# Design review: a minibinder for a mycobacterial pyridoxamine 5'-phosphate oxidase domain

The binder covered a surface of strands, loops and short helical stretches, with a hydrophobic patch flanked by charged side chains. That surface belongs to the pyridoxamine 5'-phosphate oxidase N-terminal domain-containing protein of Mycobacterium sp. MS1601. All structures and binding outcomes here were computed, and none was measured.

Target sequence: MIPVDAVELLSGLNCGVLSTAGTGGRVQSSVVWVAHEAGIPVFSTIEGRLKTRNIRSNPNVSLLVHAVDNPYRYLEVRGRVDFSIDDDNALINSLAMRYLGQPVYTADATGAKRLKGVLHPEKVVWKAA

Starting binder, 86 residues: GEEEEEEDEEEKEELKDDVEMIKEMAEYAIKKLKKYAGGKNEKLEKLIEKFEKAIENAGDSEEDLALLMALYAVLRKFLKKVKKKN

The two are predicted to dock like this:
């Protein structure tokens, strides 16, 4: 269970670093916008990206979020990710509004299929600096 | 192998996407700072001009991403400060 103070890092303008492992155990890290639903981390991705393919073959990930102005204040969540279709782009649009002030995210390539990743926590590391 | 080379190309495309994402975030932060600091703080205005040039000149390398992330962290500090004054 993620502490309430740590959940605040998922509600602001901090980016997350999502680390995934592919077949053969190769690790890939990438930057994602983050949110939460009742304290459960969520992030947006697109079908076909390496991080998405890694998760479909191995759902175990690490998501690290630190305060952008204080790297010693951070949350790492380890767990497994489920995907669902981002219906009507609701998640990516809500993220674009928070991070960019744009009510509709328009930068995706034609035909991009947005997914919601839900990270079910199994291990939580919280540094409340 | 061919699979490793395809993953390397996809990682480069993801890096390009990450750089674009942080550029857009930094531009939004600058837009808000300009709205607040218009004519009020010469030092901040000069810093904003430096940030705008850094954003324009940044390519899509890992070094460029790191620079833009550091720049964004500074922008976030200024935004927090000006919000508290208002």

The binder's first helix made most of the contact. Its acidic early turns faced the target's R26, R49, K51 and R53, while its later turns lay over target C15, V31, W33, Y99 and L100. The binder's third helix reached target L13, V68 and D69. Each candidate carried mutations in the binder and was compared with its parent, the best design up to that point.

## The charged edges

D17M+K80R maintained the predicted affinity for the target. Binder D17 had formed a salt bridge with target R49, and methionine packed against that arginine instead. On the third helix, K80 had paired with target D69, which the new arginine only grazed. Giving up these ion pairs had no evident net cost, perhaps because water competes well for charges at an interface's edge. The parent was kept.

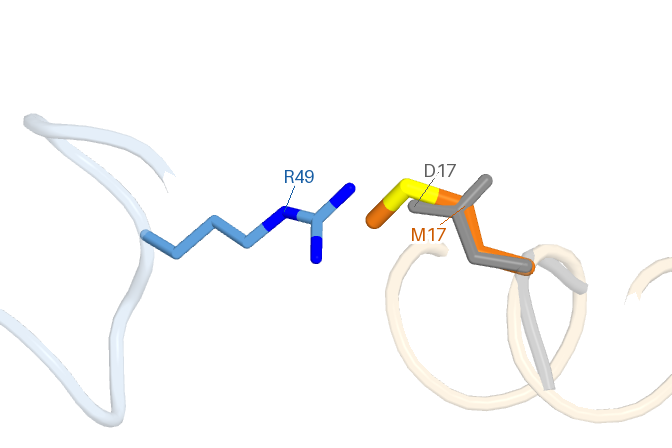
D17M beside target R49, with the old side chain in gray, the new one in orange and the target's residues in blue. Only one of the repeated predictions is pictured each time, with dashes for its possible hydrogen bonds; the description keeps to bonds found in a majority of the models.

E4K was predicted to leave the binder about as potent at binding as its parent. Binder E4 had rested against target R26, whereas lysine made only glancing contact. Tolerance of a charge reversal beside an arginine suggested that this position contributed little. The mutation was not carried forward.

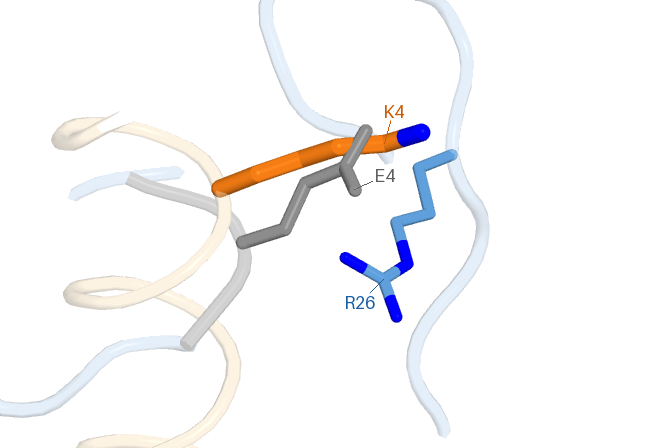
E4K near target R26.

## Along the first helix

Per the model, E4W+M25Y probably impaired recognition of the target. The candidate had no reliable bound arrangement from which to read new contacts. In the parent, binder E4 touched target R26, and M25 nestled among target C15, W33, Y99 and L100. A rigid tyrosine may have fitted that hollow less well than flexible methionine, but the tryptophan's effect could not be separated out. Both were dropped.

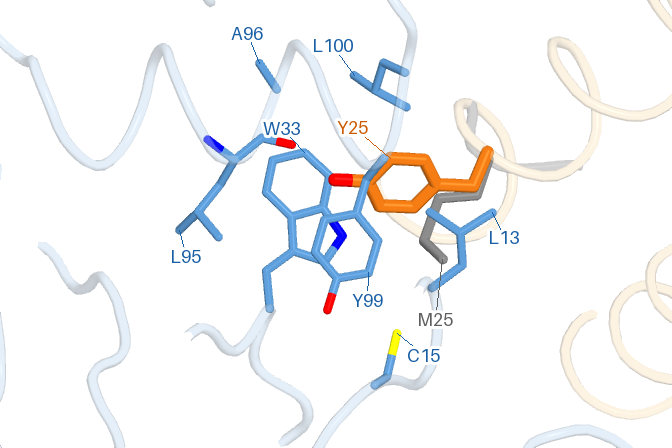
M25Y, with the variant laid onto the earlier design's pose, among target L13, C15, W33, L95, A96, Y99 and L100.

With E14T, the modelled interaction with the target suffered. Binder E14 had hydrogen-bonded to target Q28 and the backbone of L50, and formed a salt bridge with K51. The threonine variant could not be placed with confidence. Threonine branches close to the backbone and is a mediocre helix former, so its shape may have mattered as well as the loss of glutamate. The parent stood.

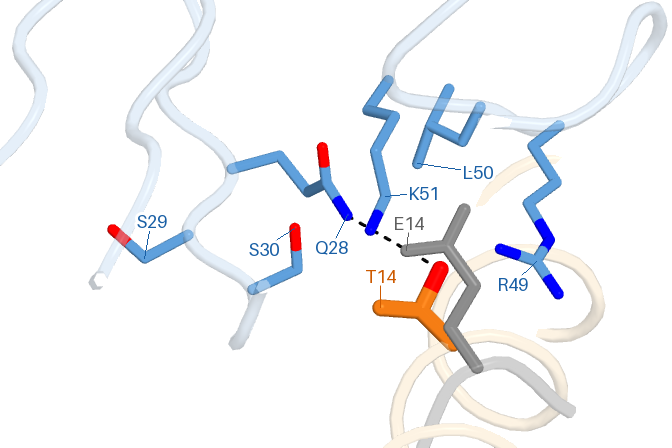
E14T near target Q28, S30, R49, L50 and K51.

The E10D+M25F+K77E variant's computed affinity decreased, and its position on the target was uncertain. In the parent, binder E10 paired with target R53, M25 filled the hydrophobic hollow, and K77 lay against target D69. Phenylalanine might have crowded the hollow, or the new glutamate might have repelled D69. No mutation could be blamed individually, and the candidate was set aside.

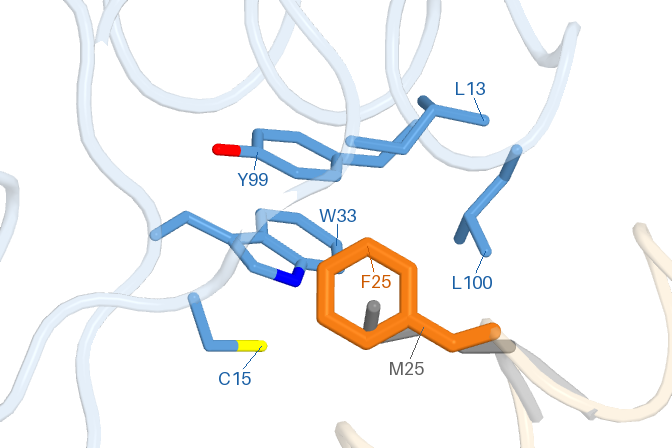
M25F among target L13, C15, W33, Y99 and L100.

E20K+I22Y was predicted to make the binder far more potent at binding the target. Neither binder position had made a lasting contact before. Now K20 donated a hydrogen bond to the backbone of target A107, and Y22 packed against target C15 and V31. Neighbors also engaged more closely: binder D18 bonded to the target's V31 backbone, while E14 added packing on target L50 and a bond to the K51 backbone.

Lysine has the reach to find a loop carbonyl, and tyrosine offers a broad face for covering nonpolar surface. Together they plausibly seated the helix more firmly, although their separate shares were unknown. This candidate became the parent.

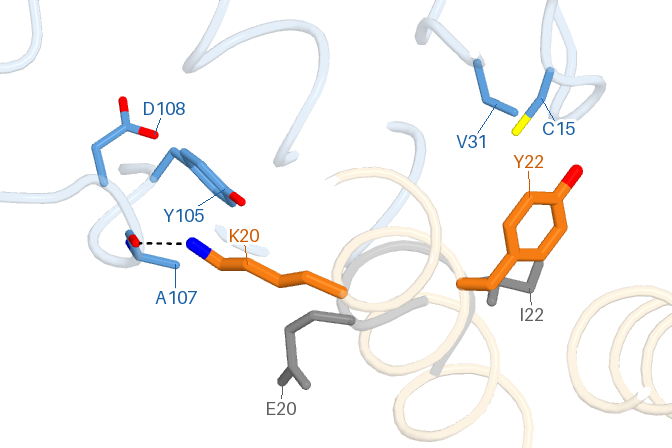
E20K+I22Y with target C15, V31, Y105, A107 and D108.

## The central patch and its polar border

M21F probably weakened recognition, according to the model. Binder M21 had packed against target V31, V32 and W33, and phenylalanine kept V31 and W33 but lost V32. The stiff ring may have been harder to accommodate against the strand than a pliable aliphatic chain. Methionine stayed.

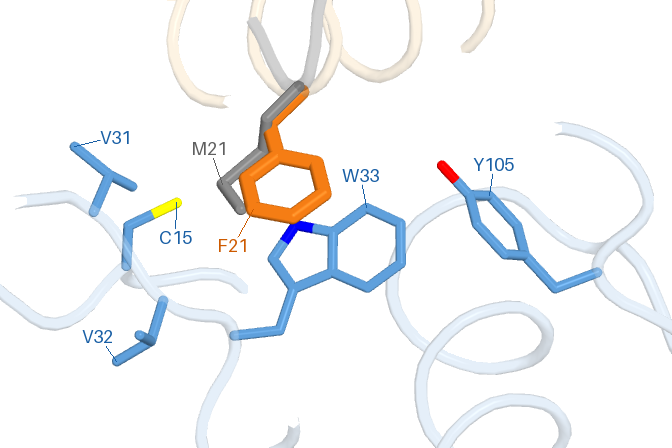
M21F beside target C15, V31, V32, W33 and Y105.

The computed interaction was essentially unaffected by D17E. Like the aspartate before it, the binder's glutamate formed a salt bridge with target R49, and its longer chain also packed against the arginine. A flexible partner such as R49 could presumably adjust to either length. The parent kept D17.

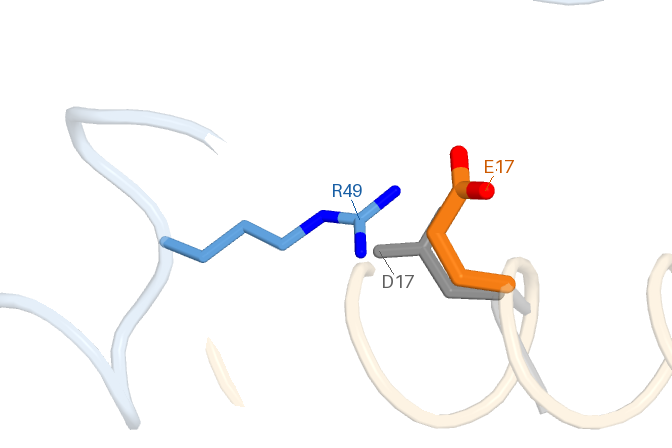
D17E beside target R49.

The E24I variant's predicted affinity fell sharply. In this parent, binder E24 packed against target L100 and Y105 and hydrogen-bonded to Y105. With isoleucine, no dependable complex emerged. Isoleucine cannot make that bond, and its short, branched shape may have suited the space poorly, despite the hydrophobic neighbors. It was discarded.

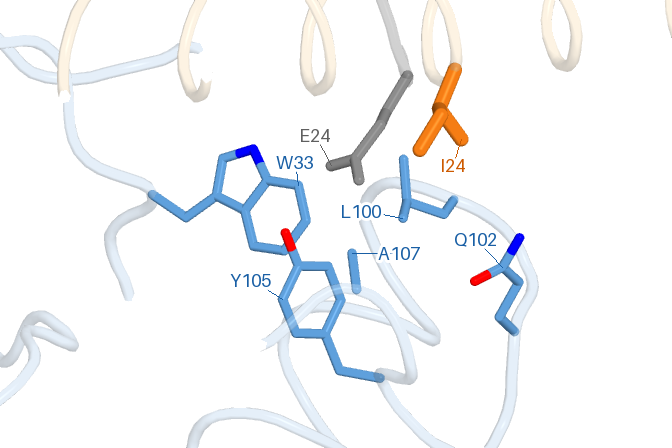
E24I near target W33, L100, Q102, Y105 and A107.

E14S was expected to render the binder more potent at binding than its parent. Binder E14 had been hydrogen-bonding to target S30 and the backbones of L50 and K51, packing on L50 and pairing with the charge of K51. Serine replaced this network with a hydrogen bond to target Q28, and binder E11 gained a salt bridge to target R26.

The contacts alone did not explain the gain. One possibility was that a small, unbranched side chain let the helix settle without confining a charge. That would fit threonine's poorer showing, though threonine was tried in an earlier parent. The serine variant became the parent.

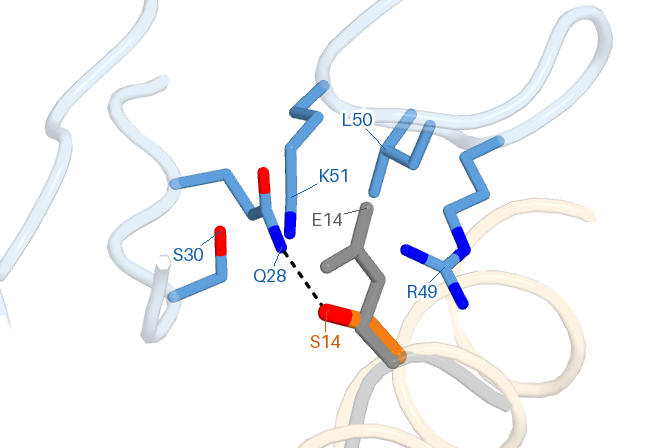
E14S near target Q28, S30, R49, L50 and K51.

Per the model, M21W+K77E probably did severe harm to recognition. Binder M21 had lain on target V31, V32 and W33, and K77 on target D69, but the variant had no trustworthy pose. An oversized ring at 21 would be consistent with the M21F result. Repulsion from D69 was also plausible, since both candidates carrying K77E fared poorly, though it was never tried alone. Neither mutation was kept.

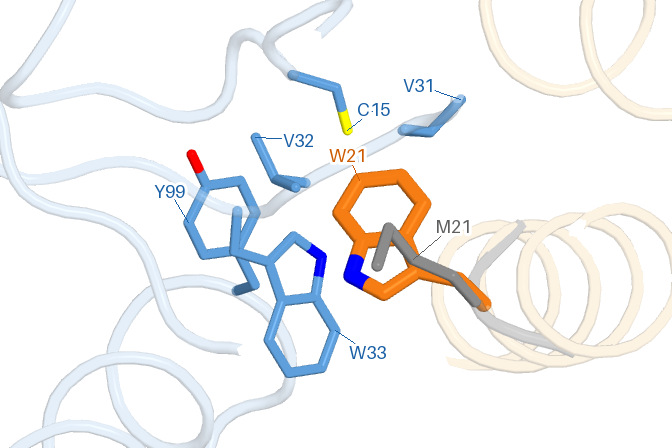
M21W, with the variant laid onto the earlier design's pose, beside target C15, V31, V32, W33 and Y99.

With E2D+E24M+K80R, the predicted interaction suffered badly. Binder position 2, in a loop, made no sustained contact with either side chain, and R80 preserved the salt bridge to target D69. M24 still packed on target L100 and Y105 but could not hydrogen-bond to the tyrosine. Farther off, the binder's E11 lost target R26, S14 lost Q28, and D18 lost its packing on S30. This suggested a shift along the first helix, without identifying its cause. The parent remained.

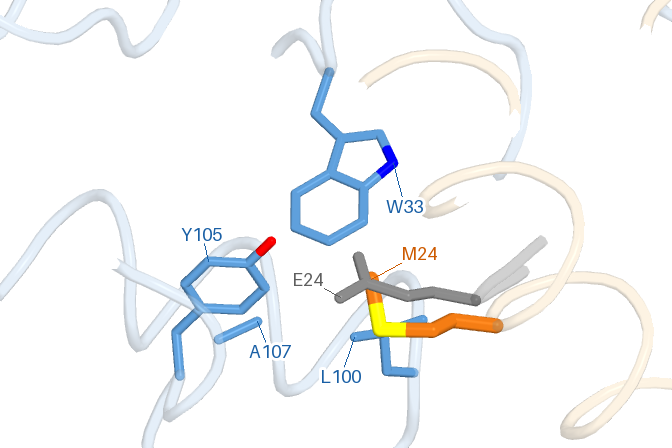
E24M among target W33, L100, Y105 and A107.

The M21L+E24M variant's modelled affinity was maintained. Binder L21 held target V31 and W33 while releasing V32, and M24 again packed on target L100 and Y105 without the hydrogen bond. That bond was therefore dispensable here, and E24M alone seemed an unlikely explanation for the previous candidate's collapse. A long, unbranched chain may have been what methionine offered that isoleucine did not. The parent was unchanged.

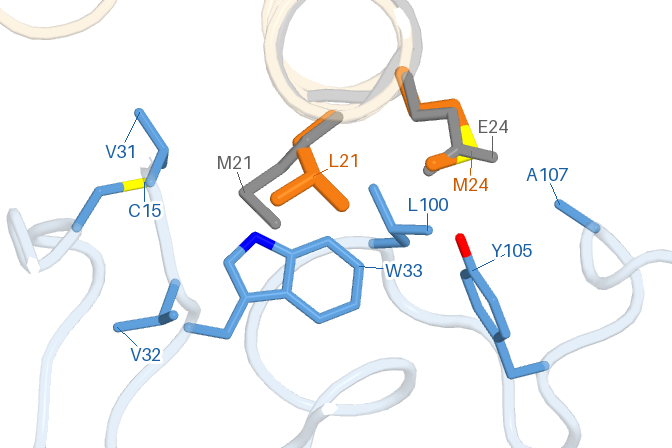
M21L+E24M with target C15, V31, V32, W33, L100, Y105 and A107.

## The hydrophobic patch and the third helix

M21L+E24Q+R76I was predicted to leave the binder far less potent at binding. Binder L21 retained only target W33, and Q24 touched target L100 but lost Y105. I76 kept the arginine's packing on target L13 and V68 without its bond to the L13 backbone. Binder Y72 picked up a bond to that backbone, and K80 added packing on target D69.

Meanwhile, the binder's E11, S14 and D17 lost their polar links to target R26, Q28 and R49. The first helix appeared to have loosened, possibly through glutamine's loss of Y105, but that mutation was not isolated. The candidate was dropped.

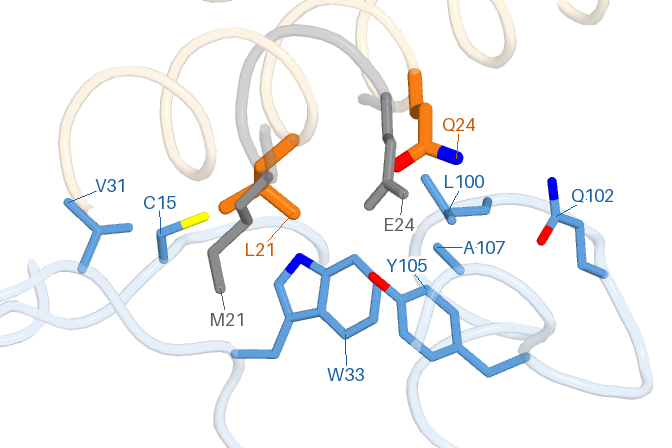
M21L+E24Q with target C15, V31, W33, L100, Q102, Y105 and A107.

M21L alone probably left recognition intact, as modelled. Binder L21 packed on target V31 and W33, giving up V32, and the salt bridge from binder E11 to target R26 disappeared. Neither lost contact seemed essential. Since phenylalanine had touched the same residues and fared worse, ring bulk or rigidity was a likelier explanation for M21F than losing V32. The parent retained methionine.

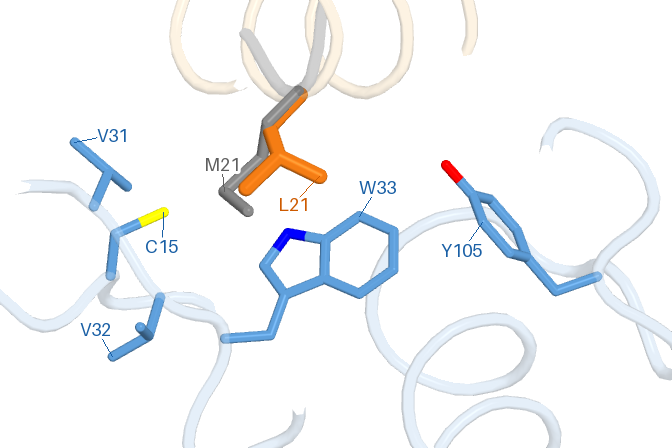
M21L beside target C15, V31, V32, W33 and Y105.

The computed interaction benefited from E4T+E10D+R76I. Binder position 4 had no persistent contact before or after. D10 kept the salt bridge to target R53, while its packing moved from R53 to L50. I76 packed on target V68 but gave up the arginine's contacts with L13, whose backbone instead formed a hydrogen bond with binder Y72.

A shorter acid and a compact hydrophobe may have fitted their sites more snugly, but the gain belonged to the set. E10D and R76I had each appeared in a poorer candidate, which showed how little a combined result says about one member. All three mutations were carried forward.

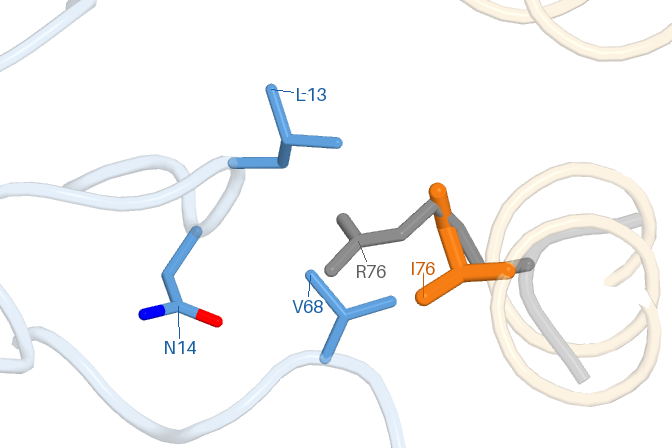
R76I near target L13, N14 and V68.

## The assembled interface

The best design overall was that last candidate, carrying E4T+E10D+E14S+E20K+I22Y+R76I relative to the start. Its predicted binding was far better than the starting binder's, and its interface was modelled with confidence.

Final binder: GEETEEEDEDEKESLKDDVKMYKEMAEYAIKKLKKYAGGKNEKLEKLIEKFEKAIENAGDSEEDLALLMALYAVLIKFLKKVKKKN

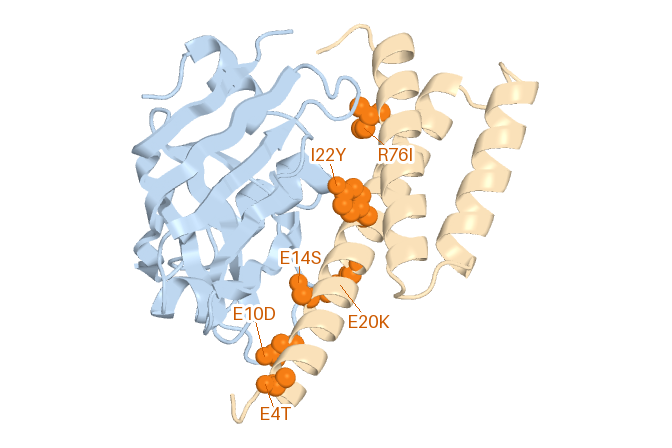
The final complex, with the target in pale blue, the binder in pale orange and the side chains that differ from the start as orange spheres.

## What the predictions favored on this target

The predictions favored a hydrophobic center built from binder M21, Y22, M25 and Y28, covering target C15, V31, W33, Y99 and L100. Position 21 accepted methionine or leucine, while aromatic rings fared poorly there. Methionine was also the safer choice at 25, although rings at that position were tried only with other mutations. The largest gain came from pairing Y22 with K20, which reached the target's A107 backbone.

Around that center, the model preferred serine at binder position 14, facing target Q28, and glutamate at 24, against target L100 and Y105. Threonine at 14 and isoleucine at 24 were substitutions to avoid, and methionine at 24 gave mixed results. Binder D18 held the target's V31 backbone, and acids at 7, 10 and 17 met target R26, R53 and R49. Position 17 was permissive, and position 4 appeared to matter little.

On the third helix, the favored design placed Y72 and I76 against target V68, with Y72 also bonding to the L13 backbone. It kept lysines at 77 and 80 near target D69, where an acid at 77 remained suspect.